Target, Internalin-A from Moraxella bovis: MSNLIPSQTALTLRRTDTLINLTNKLLAHTGGKGISEMNDDELWEWWLGIDNEWKFLLIRRGLKLKLWHNKDWKFNRAYHYQTEFDWLNRELVFGCLKALRKLVKINLENGKNQDLSVLTNLTQLTRLNLGNNQIQDISSLTHLTQLRFLNLNCNPIKSQDIKWLQKQLPDCEIIF

Starting design, a 64-residue minibinder: EDWDNDDDLIKAVRKLFKILDSFAKKPPTAEEIEKHIKSFEENFDKEDAAFAISVLKFFLKLLQ

Predicted structure:
Amino acid sequence: MSNLIPSQTALTLRRTDTLINLTNKLLAHTGGKGISEMNDDELWEWWLGIDNEWKFLLIRRGLKLKLWHNKDWKFNRAYHYQTEFDWLNRELVFGCLKALRKLVKINLENGKNQDLSVLTNLTQLTRLNLGNNQIQDISSLTHLTQLRFLNLNCNPIKSQDIKWLQKQLPDCEIIF
Amino acid sequence: EDWDNDDDLIKAVRKLFKILDSFAKKPPTAEEIEKHIKSFEENFDKEDAAFAISVLKFFLKLLQ
Repeated sequence: MSNLIPSQTALTLRRTDTLINLTNKLLAHTGGKGISEMNDDELWEWWLGIDNEWKFLLIRRGLKLKLWHNKDWKFNRAYHYQTEFDWLNRELVFGCLKALRKLVKINLENGKNQDLSVLTNLTQLTRLNLGNNQIQDISSLTHLTQLRFLNLNCNPIKSQDIKWLQKQLPDCEIIF
Repeated sequence: EDWDNDDDLIKAVRKLFKILDSFAKKPPTAEEIEKHIKSFEENFDKEDAAFAISVLKFFLKLLQ
């Protein structure tokens, strides 16, 4: 039995990944949909479009799952095989995605994070620690309107940008 | 300080992954898998446990 669309799948993944990534960044800048409001198809498409490092951070730091430490997540690959183990992998990923909808706190301290666009889809977050990262651009954080605590300490952020963010999130305690 | 999420679905997912970690270290018996399924049924709402039970039943099938 041959794969029905091996070359088409490869072309689709390359174009789809780039387009989804650009779409997610645009939605983050203009106020994208929160994952807690996504249906299963939207949630799966969102997952396919986010960066592998962010997939790892959400699973490891958000859900605190003790999985693999390498950059090549087994759950990261496009899911297109026709075996029982392909079903298992998809179930595990969807289980994690459904749990991510419930995530209200995440500690991302002591990373190398610069691009925060993925966080804009976590609109249900109430507490976020981004201390000791490499963040300069915090504009996307205005989408986190439920945020009550935000640590931005030890990041290269201009004071005027902190003041601006505080105006956008008046109920959020911001540490800088 | 407390960065744990207090949500039953998250707890169920974490519990399942701890169980799967143990399976990777030492292959389970069918009896052990059935015990885990029963524990999910007793300790979680049906909706929160459904995914974990489905995965455990897959492993139970592999031992047959």

The site has a helical face and a neighbouring patch of strands. The binder's N-terminal loop reaches the strands, where its Trp3 lies against target Lys105, Ile106, Asn107, Arg127, Leu128, Asn129 and Phe149. Binder helix 1 runs past target Lys102, Ala99, Leu63, Leu65 and Leu92, while helix 3 covers the stretch from target Glu84 to Gly95.

All structures and outcomes here are computed predictions, untested by experiment. Each round makes substitutions in the parent, the best design so far, and is compared with it. Below, residues numbered 63 or higher belong to the target, and lower numbers belong to the binder unless stated otherwise.

## Round 1

With R14N/F17M, predicted affinity is much lower. In helix 1, Arg14 hydrogen-bonds to the target backbone at Leu63 and touches Lys64 and Leu65, whereas Asn14 keeps only Leu65 and is probably too short for the bond. Met17 loses the contact that Phe17 makes with Cys96, and Phe51 leaves Glu91 and Leu92. Either substitution could be responsible, and the starting design remains the parent.

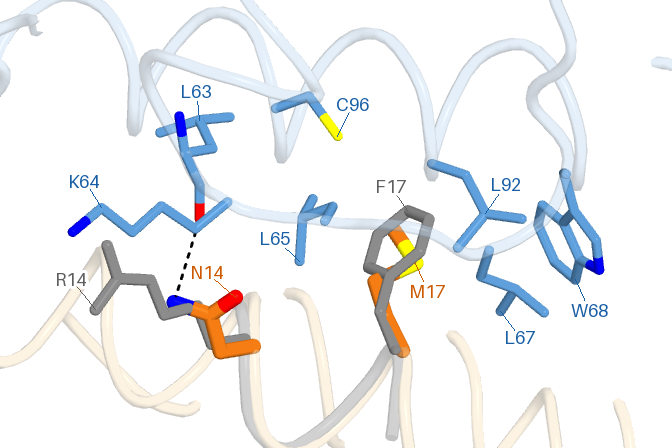
R14N/F17M near target Leu63, Leu65, Leu92 and Cys96, with old side chains gray, new ones orange and target residues blue. Throughout, dashed lines are the polar contacts of just the one model drawn; a bond that most other predictions lack is treated as absent in the text.

## Round 2

R14Q/A24M is expected to enhance affinity. Gln14, one methylene longer than asparagine, preserves the hydrogen bond to the Leu63 backbone and the contact with Leu65. It also removes a positive charge beside Lys64. Further along helix 1, Met24 reaches the target's Trp68, where alanine made no lasting contact. Both changes are plausible contributors, and this design becomes the parent.

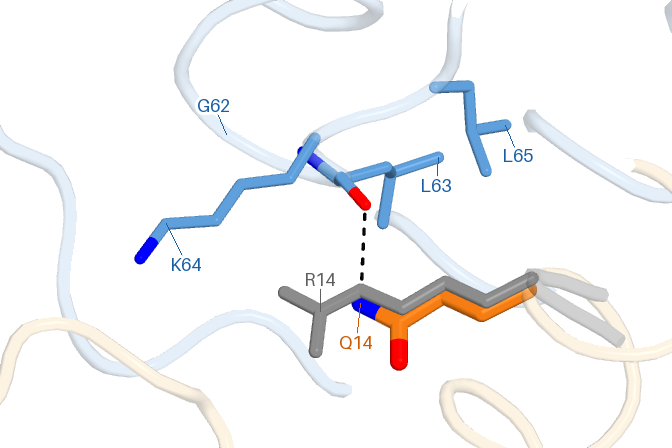
R14Q beside target Leu63, Lys64 and Leu65.

## Round 3

The predicted effect of E1L/D7E, both in the N-terminal loop, is negative. Leu1 trades a salt bridge with target Arg127 for nonpolar contact with Phe149, while Glu7 rests against Lys102 as aspartate did. Trp3 gains a backbone hydrogen bond to Lys64. Losing the salt bridge may outweigh these gains, and the parent is kept.

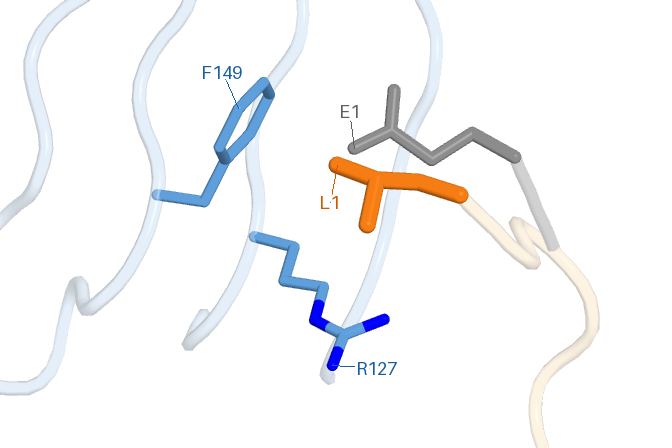
E1L with target Arg127 and Phe149.

## Round 4

N5L/V55T is expected to reduce affinity sharply. The loop residue Asn5 hydrogen-bonds to the target backbone at Val104 and Lys105. Leucine has no side-chain amide and holds Lys105 only through its own backbone. Nearby, Trp3 gains a backbone bond to Lys105 but loses Leu128, and Asp4 loses its salt bridge to Lys64. In helix 3, the polar Thr55 scarcely reaches Leu88 and Leu92, which valine packs against. Both substitutions appear mismatched to their surroundings, and neither is retained.

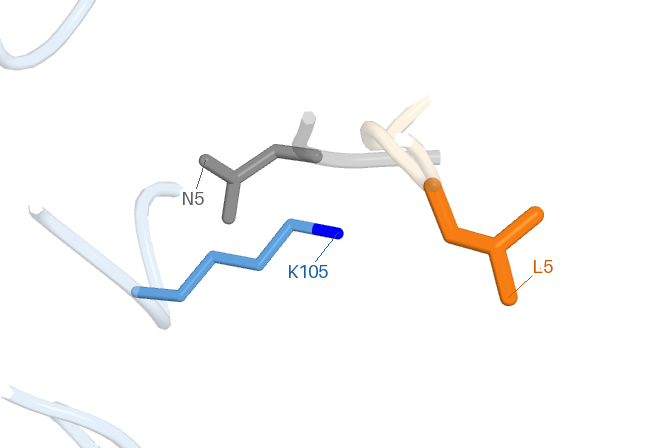
N5L at target Lys105, with the old binder laid onto the new pose.

## Round 5

For L9W/L16R, predicted affinity falls steeply, and the pair is dropped. In the parent's helix 1, Leu9 fits against target Lys98, Ala99 and Lys102, and Leu16 grazes Leu92. The variant cannot be placed reliably, so its contacts are unknown. Tryptophan may be too bulky, or arginine may disturb a nonpolar position.

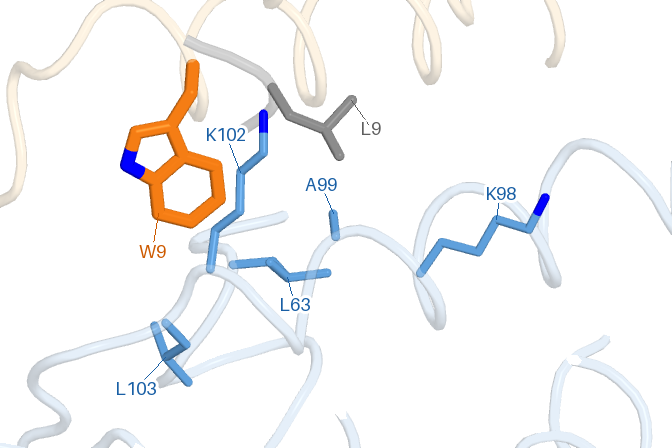
L9W near target Lys98, Ala99 and Lys102.

## Round 6

D2E/F51T has a positive predicted effect. Asp2 only brushes target Lys105, but the longer Glu2 forms a salt bridge with Arg127, taking over from Glu1, and makes a backbone hydrogen bond to Lys105. Trp3 adds a backbone bond to Lys64. In helix 3, Thr51 keeps Gly95 but gives up phenylalanine's contacts with Glu91 and Leu92. A better anchored loop could explain the gain, although the substitutions are not tested separately. Both pass into the new parent.

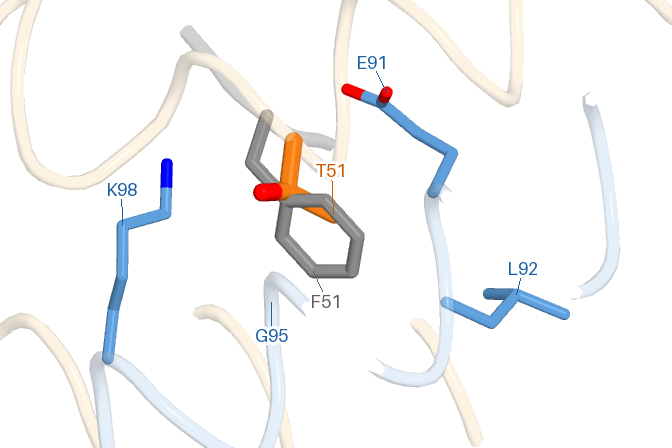
F51T facing target Glu91, Leu92 and Gly95.

## Round 7

Predicted affinity is lower with W3N/F59I. The broad indole of Trp3 spans the target's strands, whereas the small Asn3 touches only Asn107. In helix 3, Ile59 loses phenylalanine's contact with Leu88. A new backbone hydrogen bond from Asp4 to Lys105 apparently cannot replace so much packing, and the parent stands.

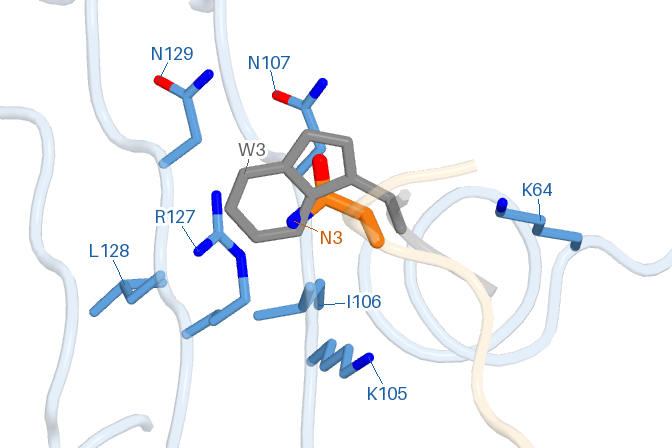
W3N over the target strands, including Lys105, Asn107 and Arg127.

## Round 8

L9E/T51F is expected to reduce affinity. Glu9 makes a salt bridge with target Lys102 and still touches Ala99, but loses Lys98. Restoring Phe51 recovers the contacts with Glu91 and Leu92, so a more extensive set of contacts at one position does not guarantee a better design. A charge may be poorly suited to the nonpolar Ala99. Neither change is kept.

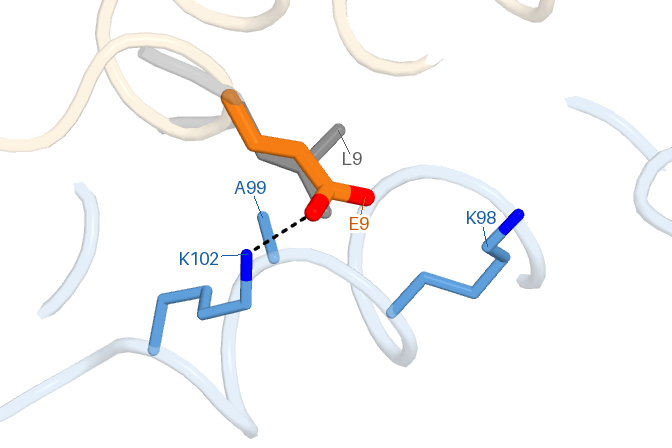
L9E beside target Lys98, Ala99 and Lys102.

## Round 9

The predicted effect of E1W/W3Q is strongly negative. Trp1, replacing a glutamate that hardly meets the target, covers Arg127, Leu128, Asn129 and Phe149, while Gln3 merely skims Lys105. Glu2 loses its salt bridge, and Asn5 no longer packs against Lys105. The indole seems to serve better at position 3, where it also reaches Ile106 and Asn107. The parent is unchanged.

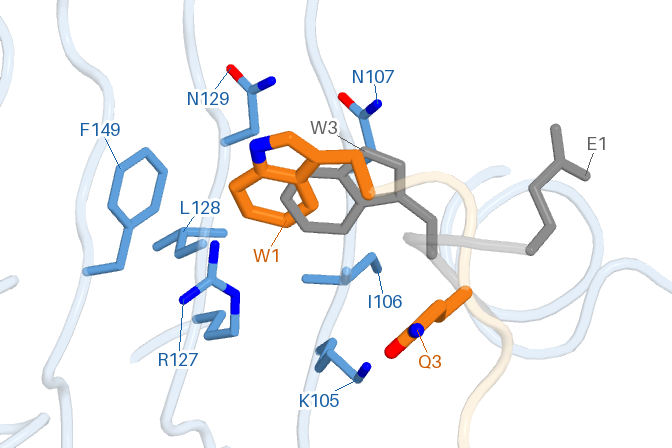
E1W/W3Q near target Lys105, Arg127 and Phe149, with the old binder laid onto the new pose.

## Round 10

L9E/L16F gives lower predicted affinity and is set aside. Glu9 again pairs with target Lys102, this time keeping both Lys98 and Ala99, and Phe16 packs more fully on Leu92 than leucine does. However, Val55 loses Leu92, Phe58 loses Leu88, and Trp3 loses its bond to Lys64. The larger Phe16 may displace helix 3. Glu9 has now appeared in two unfavourable pairs, which casts doubt on it without isolating its effect.

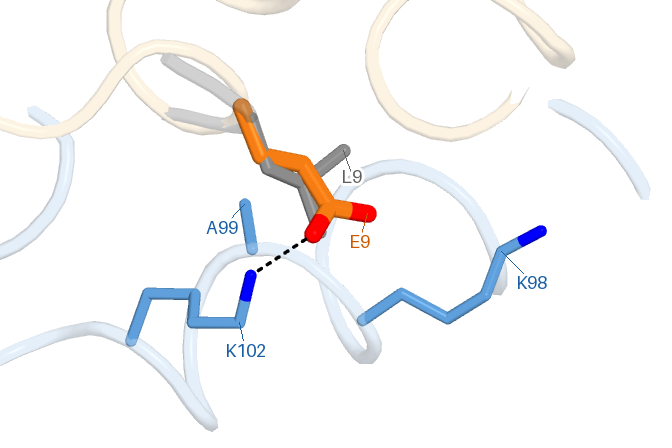
L9E with target Lys98, Ala99 and Lys102.

## Round 11

E1D/I10K is expected to reduce affinity greatly. Ile10 of helix 1 sits among target Leu63, Ala99, Leu103 and Lys102, and Lys10 makes only marginal contact there. A positive charge probably suits neither this nonpolar hollow nor the neighbouring lysine. Salt bridges form from Asp1 to Lys64 and from Asp7 to Lys102, but Glu2 loses Arg127 and Trp3 loses Lys64. The parent is retained.

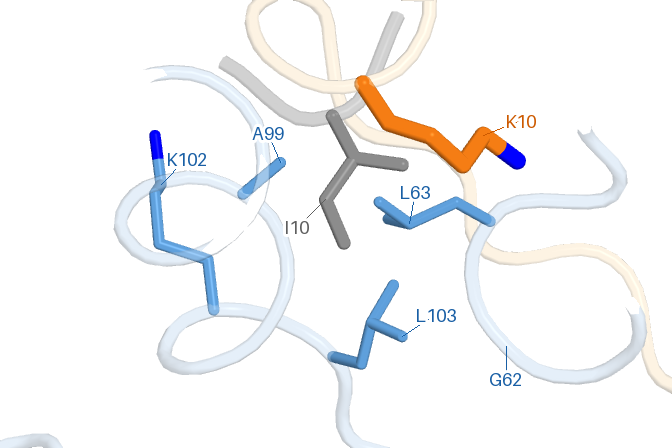
I10K among target Leu63, Ala99, Lys102 and Leu103.

## Round 12

With D7A/L62A, predicted affinity is essentially unchanged. Ala7 touches target Lys102 just as aspartate does, and shortening the binder's Leu62 in helix 3 removes only a glancing contact with Glu84. Neither original side chain appears essential, but the pair offers no gain and is not adopted.

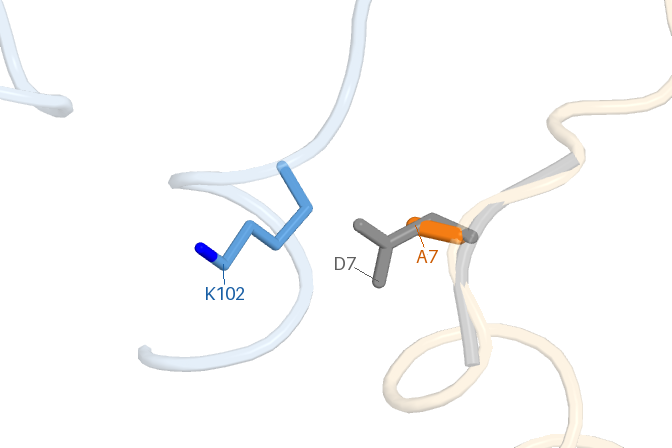
D7A next to target Lys102.

## Round 13

I10W/V55F has a large negative predicted effect and is discarded. The parent's Ile10 fits between target Leu63 and Ala99, and its Val55 meets Leu88, Glu91 and Leu92. No dependable pose emerges for the variant. Large rings at these close-packed positions may hold the helices off the target, though this cannot be checked from contacts.

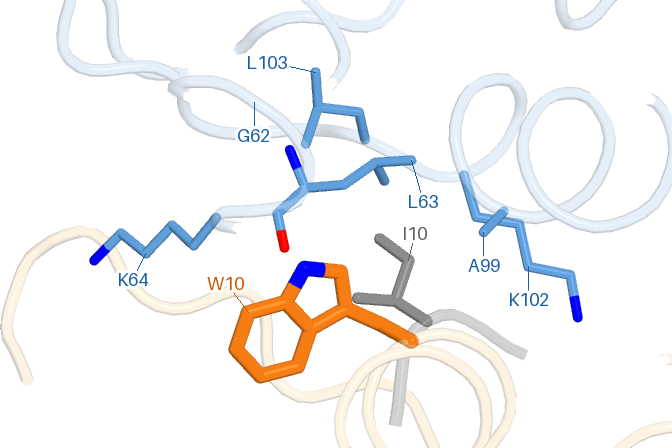
I10W near target Leu63, Ala99 and Leu103.

## Round 14

The predicted effect of E1R/M24L is neutral. Arg1 makes no persistent contact, but Glu1 was only grazing target Lys64. Leu24 packs on Leu67 in place of methionine's Trp68, suggesting that either nonpolar side chain can serve beside this target loop. The parent keeps Glu1 and Met24.

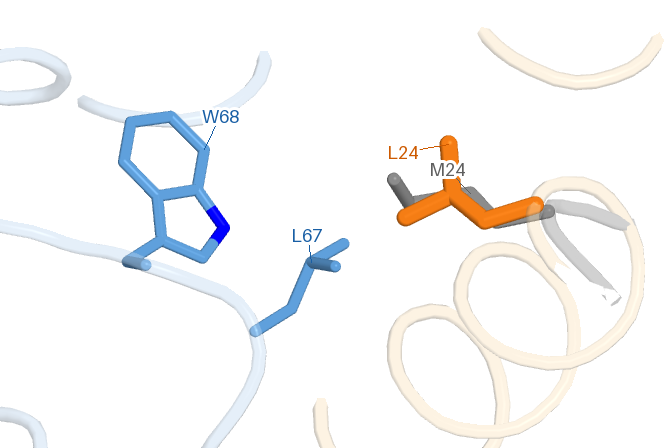
M24L beside target Leu67 and Trp68.

## Round 15

Predicted affinity is far lower for D7E/L9Y, which is not carried forward. Glu7 adds a salt bridge to target Lys102, and Tyr9 touches Lys98, Ala99 and Lys102 as leucine does, while Thr51 loses Gly95. These modest differences do not explain so large a drop. Crowding by the ring is possible, but Glu7 was also present in the unfavourable pair of round 3.

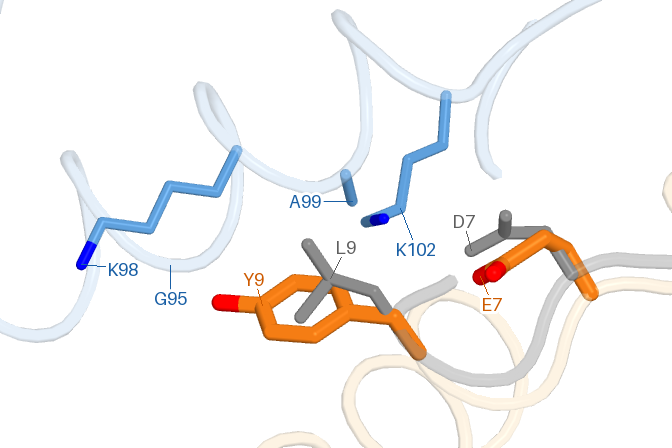
D7E/L9Y near target Lys98, Ala99 and Lys102.

## Round 16

W3M/L16D is expected to reduce affinity severely. Met3 covers part of the strand patch but loses target Lys105, Phe149 and the bond to Lys64. Asp16 has no stable contact and puts a charge where leucine lay near Leu92. The whole binder shifts, separating Phe17 from Leu92, Thr51 from Gly95 and Phe58 from Glu84. Both substitutions may contribute, and the parent stays.

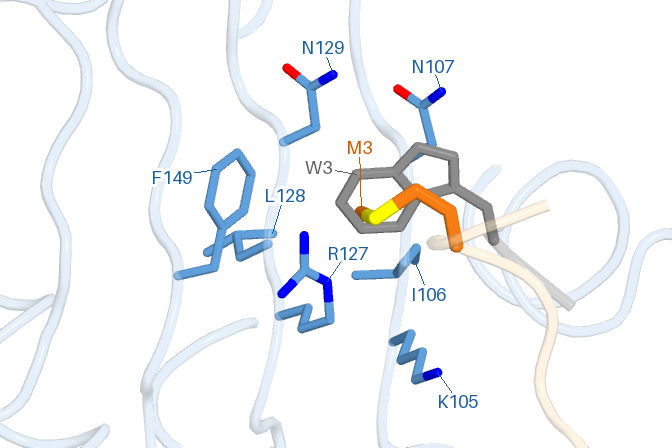
W3M across the target strands, including Lys105, Arg127 and Phe149.

## Round 17

E1R/S54A leaves predicted affinity about level. Arg1 again finds no lasting partner. In helix 3, Ala54 lies against target Trp87 as serine does, so the hydroxyl appears dispensable. With no advantage, the variant does not replace the parent.

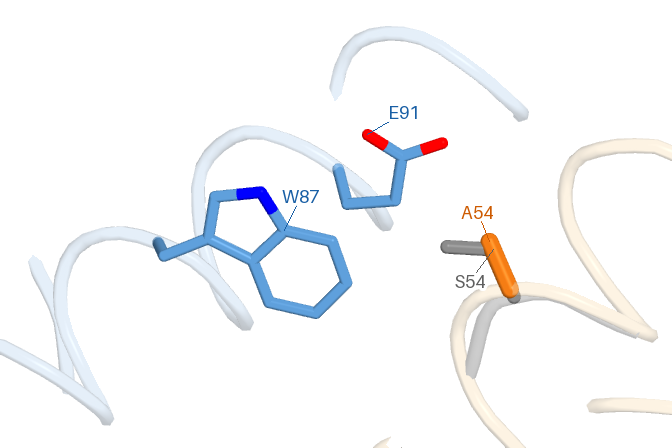
S54A near target Trp87 and Glu91.

## Round 18

For V55M/F58H, the predicted effect is negative. Met55 keeps target Leu92 but loses Leu88 and Glu91. The smaller, more polar His58 holds none of phenylalanine's contacts with Glu84, Trp87 and Leu88. Helix 3 probably needs this nonpolar packing, and both substitutions are dropped.

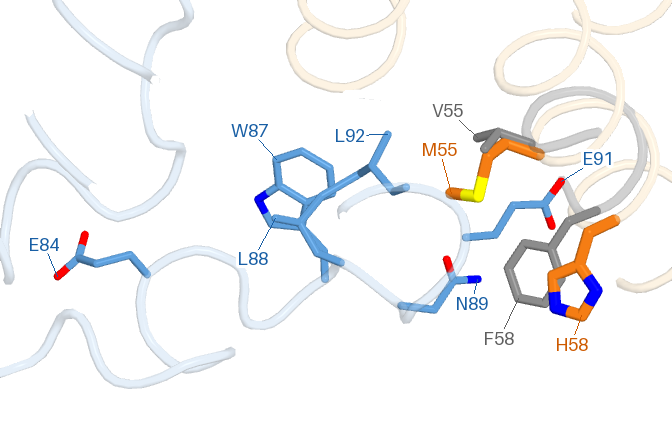
V55M/F58H facing target Glu84, Trp87, Leu88 and Leu92.

## Round 19

I10V/V55W gives much lower predicted affinity. Val10, one carbon smaller than isoleucine, loses target Lys102 and Leu103. Trp55 leaves Glu91 and extends to Phe85 and Asn89. Thr51 gains Leu92 and Lys61 pairs with Glu84, but Asn5 loses packing on Lys105, Leu20 loses Leu92, and Phe58 loses Trp87. An underfilled hollow and an overfilled helix contact may both play a part. The parent is kept.

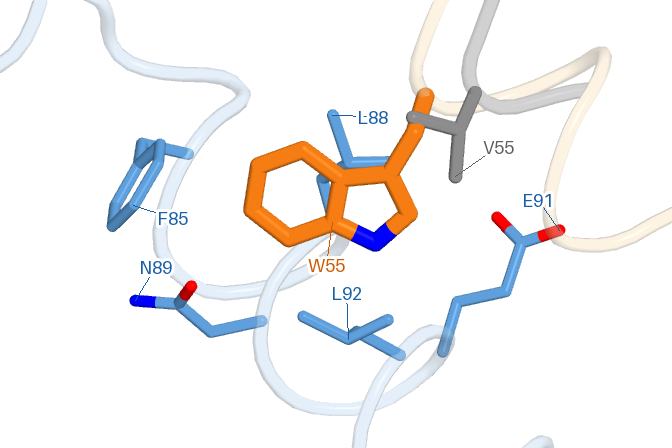
V55W near target Phe85, Leu88, Asn89 and Leu92.

## The final design

The best design overall is that of round 6, carrying D2E/R14Q/A24M/F51T. Its modelled interface is confident, and its predicted affinity is much higher than that of the starting design.

Final sequence: EEWDNDDDLIKAVQKLFKILDSFMKKPPTAEEIEKHIKSFEENFDKEDAATAISVLKFFLKLLQ

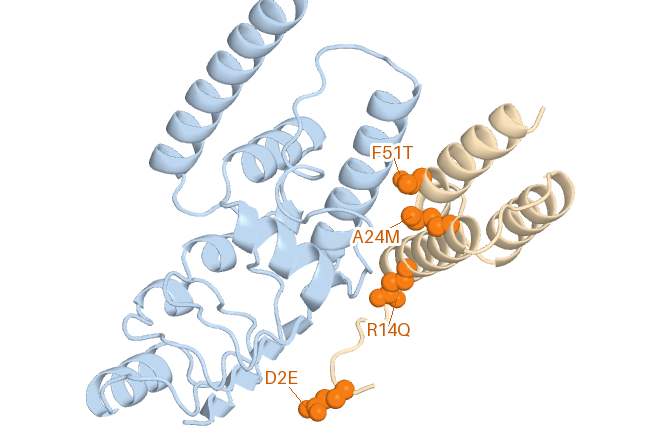
The final complex, with the target pale blue, the binder pale orange and side chains that differ from the start shown as orange spheres.

## What the target wants

Because substitutions came in pairs, preferences at single positions are inferences. In the binder's loop, the predictions favor Trp3 across the target strands, an amide at position 5 to bond with the backbone of Val104 and Lys105, and acids at positions 2 and 4 to meet Arg127 and Lys64.

On helix 1, they favor Leu9 and Ile10 around target Ala99, Gln14 reaching the Leu63 backbone, Phe17 against Leu65, Leu92 and Cys96, and methionine or leucine at position 24 near Leu67 and Trp68. On helix 3, they favor a compact Val55 with Phe58 and Phe59 around target Leu88, while threonine suffices at position 51 opposite Gly95. Binder positions 1, 7, 54 and 62 tolerate at least some change.

The predictions argue against replacing Trp3, against charges or large rings at binder positions 9, 10 and 16, and against bulky or polar residues at 55. New salt bridges to the target's lysines repeatedly accompany lower predicted affinity, so the design they favor preserves close nonpolar fit and hydrogen bonds to the target backbone first.